A nanobody against a tetratricopeptide repeat protein

A tyrosine, set in a helix near methionine, valine and leucine side chains, was the most distinctive residue of the site. The target was a tetratricopeptide repeat protein from Planctomycetota, or possibly one domain of it, and the binder was a nanobody. All structures and binding outcomes here were predicted by computation, and none was measured.

Target: MNHGTDARGIENNQKDRTRTNMTTRLEKLNQMLEREPQDAFLNFGVAMELVKAEDYAGAVARFDRLLSIDPDYTAGYHHKALAQLALDRIAEAQATLEAGVEAARRVDNAHALAEMSELLARVRATPR

Starting nanobody: EVQLVESGGGLVQAGGSLRLSCVASGIGSSVNSMAWYRQPPGNERDWVATIIRKRIFYADSVKGRFTVSRDNAKNTLYLQMNSLEPEDTATYYCWDLWNKIWGQGTLVTVSS

Modelled complex:
Amino acid sequence: MNHGTDARGIENNQKDRTRTNMTTRLEKLNQMLEREPQDAFLNFGVAMELVKAEDYAGAVARFDRLLSIDPDYTAGYHHKALAQLALDRIAEAQATLEAGVEAARRVDNAHALAEMSELLARVRATPR
Amino acid sequence: EVQLVESGGGLVQAGGSLRLSCVASGIGSSVNSMAWYRQPPGNERDWVATIIRKRIFYADSVKGRFTVSRDNAKNTLYLQMNSLEPEDTATYYCWDLWNKIWGQGTLVTVSS
Repeated sequence: MNHGTDARGIENNQKDRTRTNMTTRLEKLNQMLEREPQDAFLNFGVAMELVKAEDYAGAVARFDRLLSIDPDYTAGYHHKALAQLALDRIAEAQATLEAGVEAARRVDNAHALAEMSELLARVRATPR
Repeated sequence: EVQLVESGGGLVQAGGSLRLSCVASGIGSSVNSMAWYRQPPGNERDWVATIIRKRIFYADSVKGRFTVSRDNAKNTLYLQMNSLEPEDTATYYCWDLWNKIWGQGTLVTVSS
């Protein structure tokens, strides 16, 4: 968004090189997605790059795309809920975790089930 | 790879205070979404607290006595423990909720 300034100065700034490295990883993931746009792992990777950039709203949108592709991707529900909690969207995070628990049961993933059930309990105990 | 290193444990008398630190390092590391767990000697690991950005959850057993905070510039998570009781004796671990990584632990011993 706010990199409308001319990019010619990027190579002279240590912070710009760090940002360029993160942008390069996201660019590589997007290039791979052009060939495999419905690859769940690549979509998860993009969401995680958005998390690293603290773009939690963008991450939620990408996790939603991931889950539309693979509704059994248990890590997608967990990480979407974390992003929603980072945005203070408690009710949305609760609903996401409830769906994630259902997904973990469908695929018999005991670890994901336990992890999301614990977080769900903490979220449900939060006063409104 | 993401790594977590806890420190600040030690021997303290009941009623005392102690501050634990958990330093995160490695590409992709942060302390925005973290938890503290503890493992008393001979027992299972118990949940202590979770922080997700500005929202913090505490176990009932530590609420009012323990405070979680962080310093994003130092990539460090803190656990301030006040009014310590012998039942707080445990190895304390930090946990990265995003990367699902444990630290190595720091031992806290509370004597009567």

Numbering ran sequentially along each chain, without an antibody scheme. Each step was built on and compared with the incumbent, the best design so far.

The first step, I to S at position 52 and R to Y at position 55, was predicted to weaken binding greatly. In the binder's CDR2, I52 had rested on target L85 and A86, while R55 formed a salt bridge with target D88 and lay against I90 and T126. The variant had no reliable pose. Small, polar serine probably covered the hydrophobic surface poorly, though neither replacement was isolated.

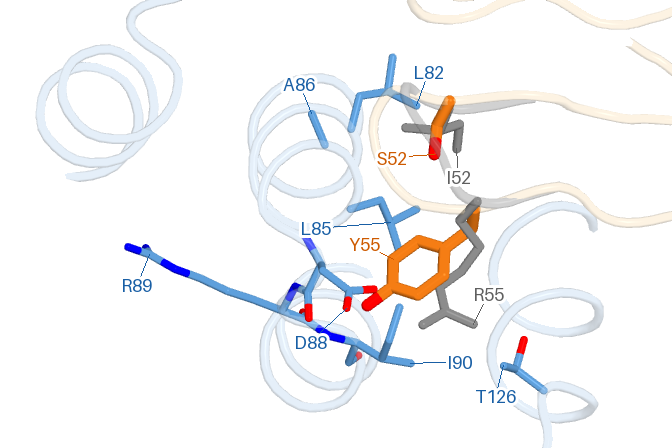
Serine 52 and tyrosine 55 overlaid on the earlier pose near target L85, A86 and D88, with old side chains gray, new ones orange and target residues blue. These views use one predicted model apiece and draw its polar contacts as dashes; the text counts only contacts that most of the models share.

Next came N to D at position 32, W to R at position 98 and K to Y at position 100, and predicted binding was much weaker. N32, in CDR1, had only grazed the target. In CDR3, W98 had nestled among target M48, V51, H79, L82 and A83, and K100 had paired with target E115. No dependable pose emerged, plausibly because a charge entered a largely nonpolar pocket while a salt bridge vanished.

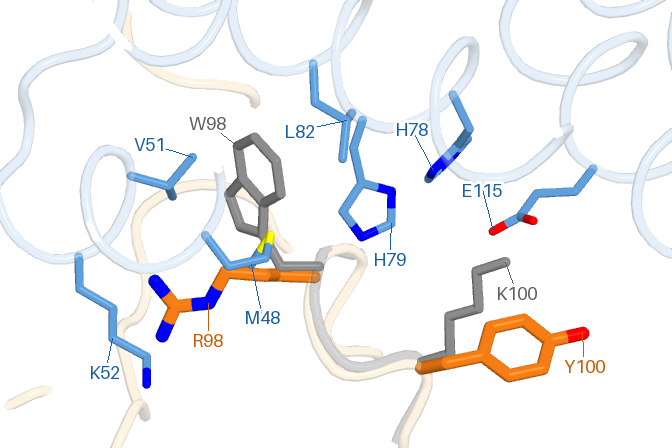
Arginine 98 and tyrosine 100 overlaid on the earlier pose near target M48, H79 and E115.

On its own, I to M at position 52 was expected to reduce affinity sharply. The model could no longer place the binder with confidence. Methionine is also hydrophobic, so the surface at target L85 and A86 appeared to need isoleucine's compact, branched shape.

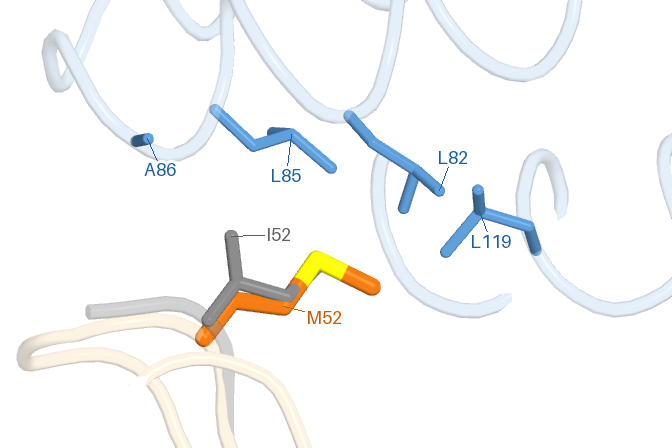
Methionine 52 near target L82, L85 and A86.

Combining R to N at position 53, K to S at position 54 and W to F at position 98 made predicted binding far weaker. Binder residue 53 lost target Y56 but gained a hydrogen bond to the A86 backbone, and residue 54 made no lasting contact in either form. F98 kept tryptophan's contacts except A83. Such modest shifts did not explain the loss.

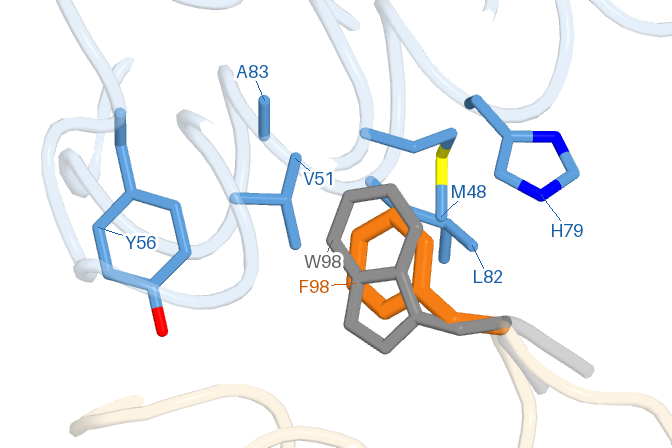
Phenylalanine 98 among target M48, V51, H79 and L82.

The replacement R to D at position 55 was predicted to weaken binding severely. It put a negative charge where arginine had paired with target D88, and the pose became uncertain. Repulsion, together with lost packing on I90 and T126, was the likely cause.

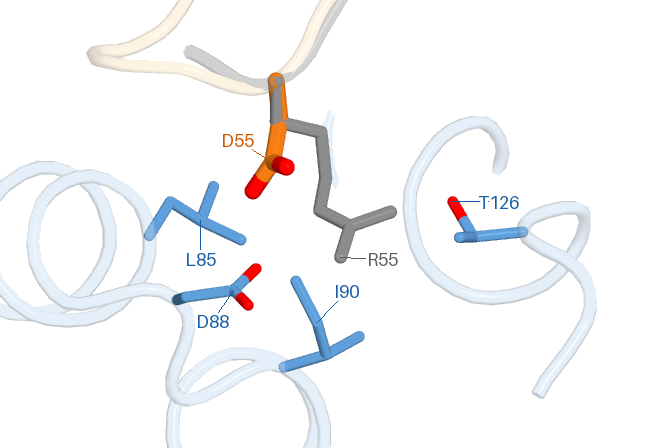
Aspartate 55 overlaid on the earlier pose near target D88, I90 and T126.

With F to Y at position 57, predicted binding was much weaker. The CDR2 phenylalanine had lain against target R122, whereas tyrosine touched T126 instead. The added hydroxyl apparently could not be accommodated with the ring in its original place.

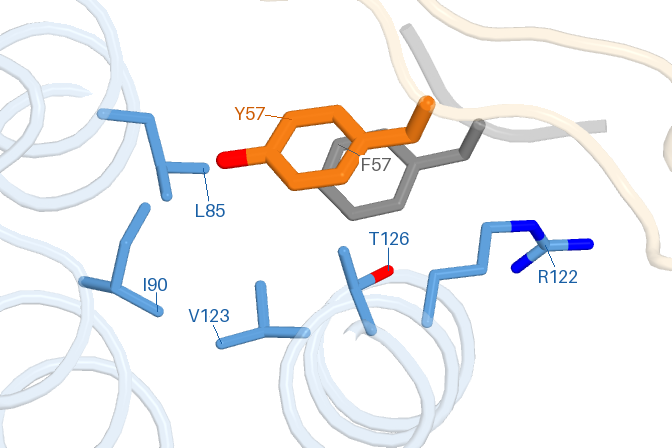
Tyrosine 57 near target R122 and T126.

The following step, R to G at position 53, was expected to enhance affinity. Arginine had leaned on target Y56 and A86, but glycine only brushed A86, and binder I52 lost that residue too. The contacts did not account for the gain, although glycine may have eased the turn of the loop. This design became the incumbent.

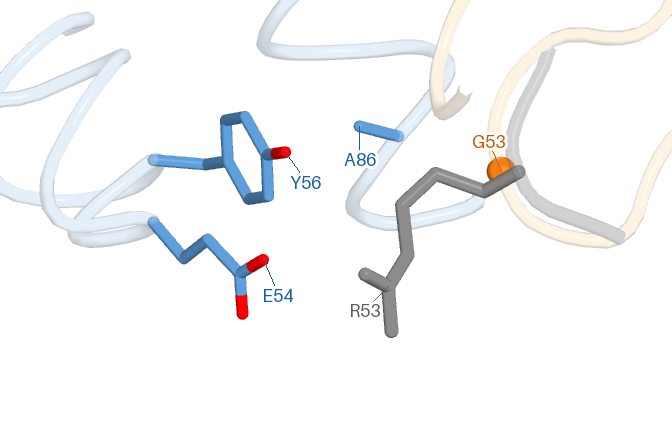
Glycine 53 near target Y56 and A86.

Pairing R to Y at position 55 with K to E at position 100 was predicted to weaken binding. Y55 gave up arginine's salt bridge to target D88 and its hydrogen bond to the P127 backbone, but hydrogen-bonded to D88 and packed against L85, I90 and T126. E100 lost the bridge to target E115 and merely skimmed H79. Bringing like charges together there seemed the likelier fault.

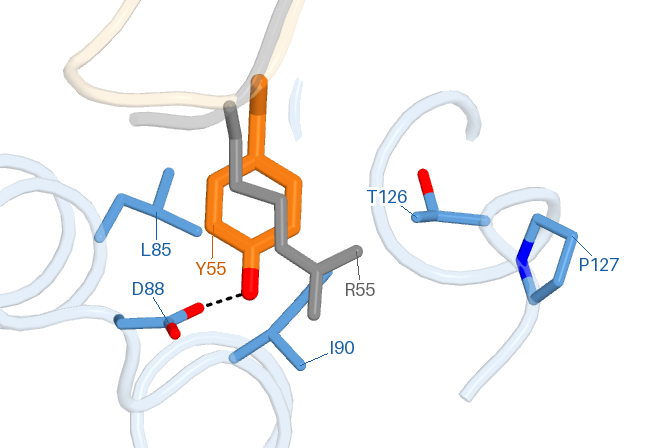
Tyrosine 55 near target L85, D88, I90 and T126.

After W to F at position 98 and K to R at position 100, predicted binding was far stronger. F98 kept all of tryptophan's partners, including the backbone hydrogen bond to target H79, and added Y56. R100 retained the bridge to E115 and gained a hydrogen bond to H111, while binder I52 recovered A86. The smaller ring may have seated better, and arginine offers more hydrogen-bond donors than lysine, but their shares could not be separated. Both passed into the new incumbent.

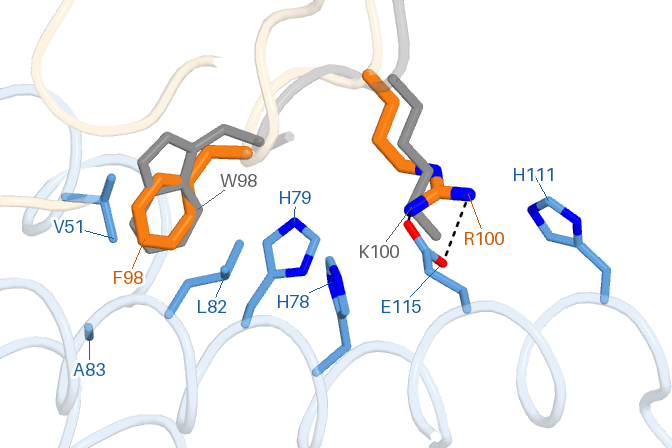
Phenylalanine 98 and arginine 100 near target H79, L82, H111 and E115.

Together, S to N at position 30, R to Y at position 55 and W to E at position 95 were predicted to strengthen binding. N30, in CDR1, touched target V51, E54 and Y56 only lightly, and residue 95 had no steady contact before or after. Y55 again traded the salt bridge for a hydrogen bond to D88 and broader packing that included L85. Binder I52 shifted from A86 to L82, and R100 let go of H111. Tyrosine's fit was a plausible but unproven contributor, and all three replacements were carried forward.

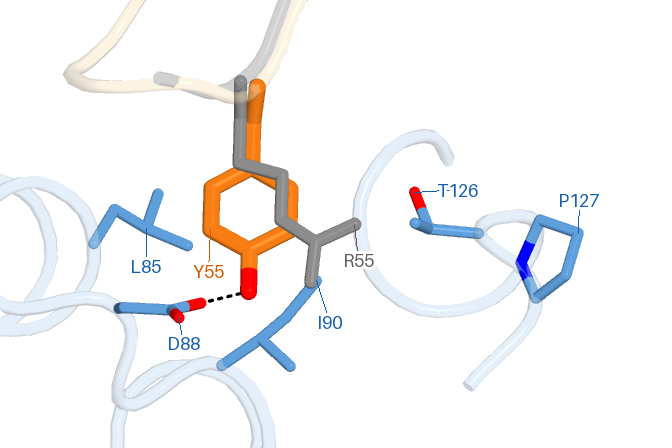
Tyrosine 55 beside target L85, D88, I90 and T126.

A step with I to L at position 52 and Y to K at position 55 was expected to reduce affinity greatly. No trustworthy pose remained. Lysine could in principle pair with target D88, but it lacked the ring that had covered L85 and I90. Leucine, branched differently from isoleucine, may also have fitted poorly against L82 and L85.

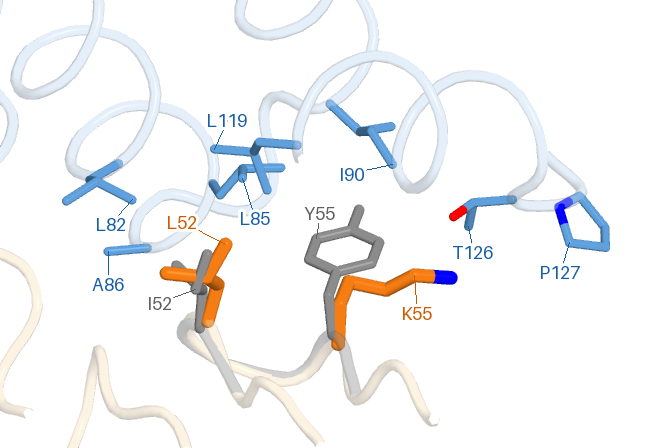
Leucine 52 and lysine 55 overlaid on the earlier pose near target L82, L85 and I90.

Predicted binding was much weaker with G to D at position 28, F to L at position 57 and L to P at position 97. G28 had scarcely reached target K52, while F57 had rested on R122 and L97 on L82. The variant could not be placed reliably. Proline may have distorted CDR3 beside binder F98, though the loss of the ring at 57 was also suspect.

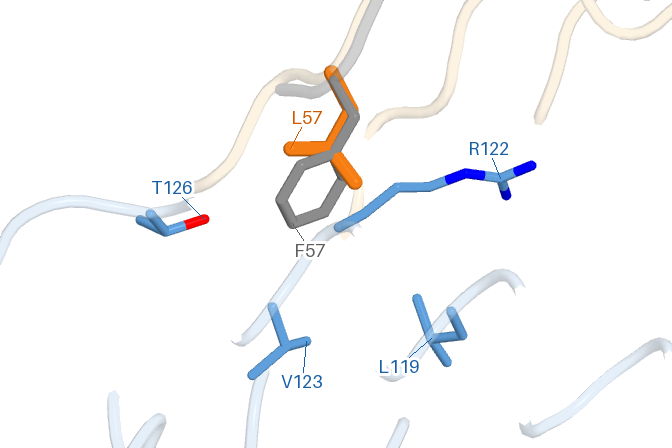
Leucine 57 overlaid on the earlier pose near target R122 and T126.

The set G to Y at position 53, Y to G at position 55 and L to Y at position 97 was predicted to weaken binding drastically. It left no convincing pose. Glycine removed the side chain that had spanned target L85, D88, I90 and T126, and the new rings may have crowded A86 and L82.

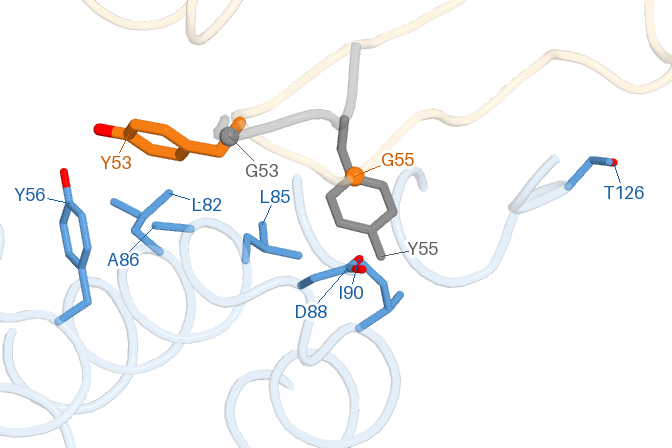
Tyrosine 53 and glycine 55 overlaid on the earlier pose near target L85, A86 and D88.

Making G to H at position 28 and F to V at position 98 was expected to reduce affinity. H28 gained packing on target K52, but V98 kept only V51 of phenylalanine's partners and lost the backbone hydrogen bond to H79. Binder L97 also slipped off L82. Valine was probably too small for the pocket.

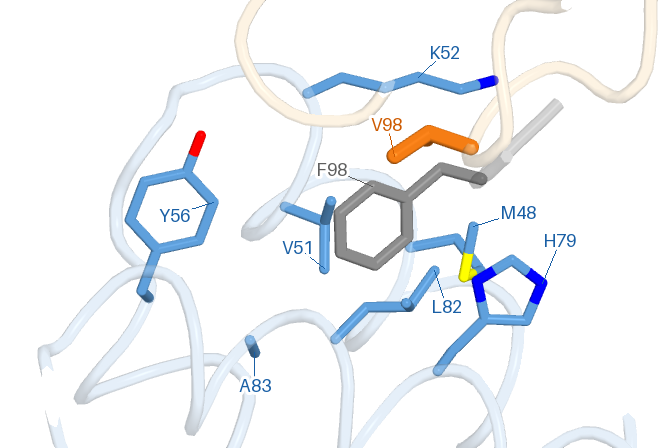
Valine 98 near target M48, V51, H79 and L82.

For Y to F at position 55, F to L at position 57 and L to V at position 97, predicted binding was far weaker. Without the hydroxyl, F55 lost target D88, and binder K54 lost its own salt bridge to that residue. L57 still touched R122 and added T126, V97 stayed on L82, and binder I52 moved from L82 to A86. Leaving D88 without these partners was a likely cost, though it was not isolated.

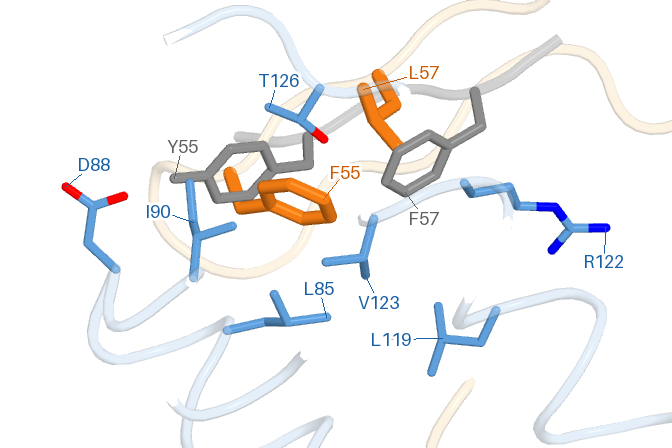
Phenylalanine 55 and leucine 57 near target D88, I90 and R122.

The replacement G to L at position 28 left predicted binding essentially unchanged. Leucine packed against target T18 and K52, where glycine had made only glancing contact with K52. Extra contact at this apparent rim brought no clear benefit, and the incumbent stayed.

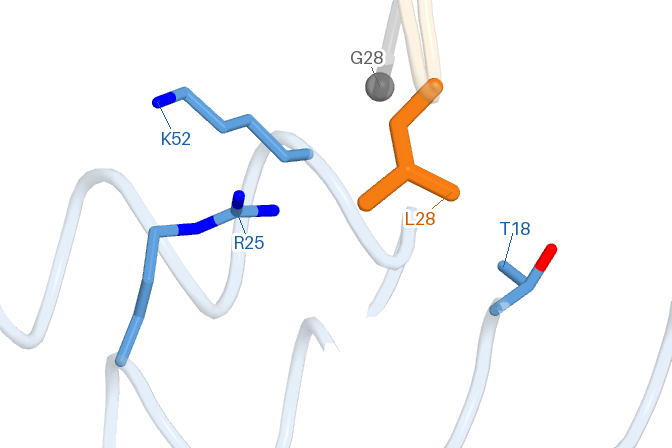
Leucine 28 near target T18 and K52.

The best design overall carried N30, G53, Y55, E95, F98 and R100. Its interface was modelled with confidence, and its predicted binding was far stronger than that of the starting nanobody.

Final nanobody: EVQLVESGGGLVQAGGSLRLSCVASGIGSNVNSMAWYRQPPGNERDWVATIIGKYIFYADSVKGRFTVSRDNAKNTLYLQMNSLEPEDTATYYCEDLFNRIWGQGTLVTVSS

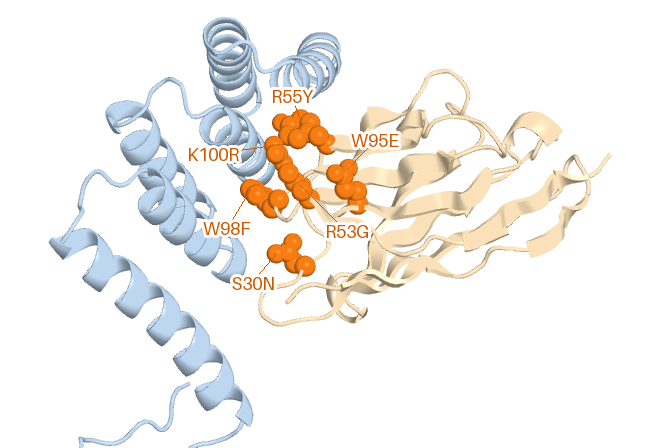
The final complex, with the target pale blue, the binder pale orange and side chains that differ from the start as orange spheres.

For this target, the predictions favored an aromatic side chain at binder position 98, phenylalanine in the best design, filling the pocket of target M48, V51, Y56, H79, L82 and A83. Binder I52 and L97 covered the adjoining target leucines, F57 and framework W47 lay against target R122, and I27 touched target M22. The acidic target residues were best met by polar partners: binder Y55 and K54 for D88, and a positive side chain at 100 for E115. Glycine was preferred to arginine at 53, while added bulk at 28 offered little. The predictions argued against acidic residues at 55 or 100, small or charged residues at 98, and even conservative departures from isoleucine at 52 or phenylalanine at 57, although several of these lessons rested on combined replacements.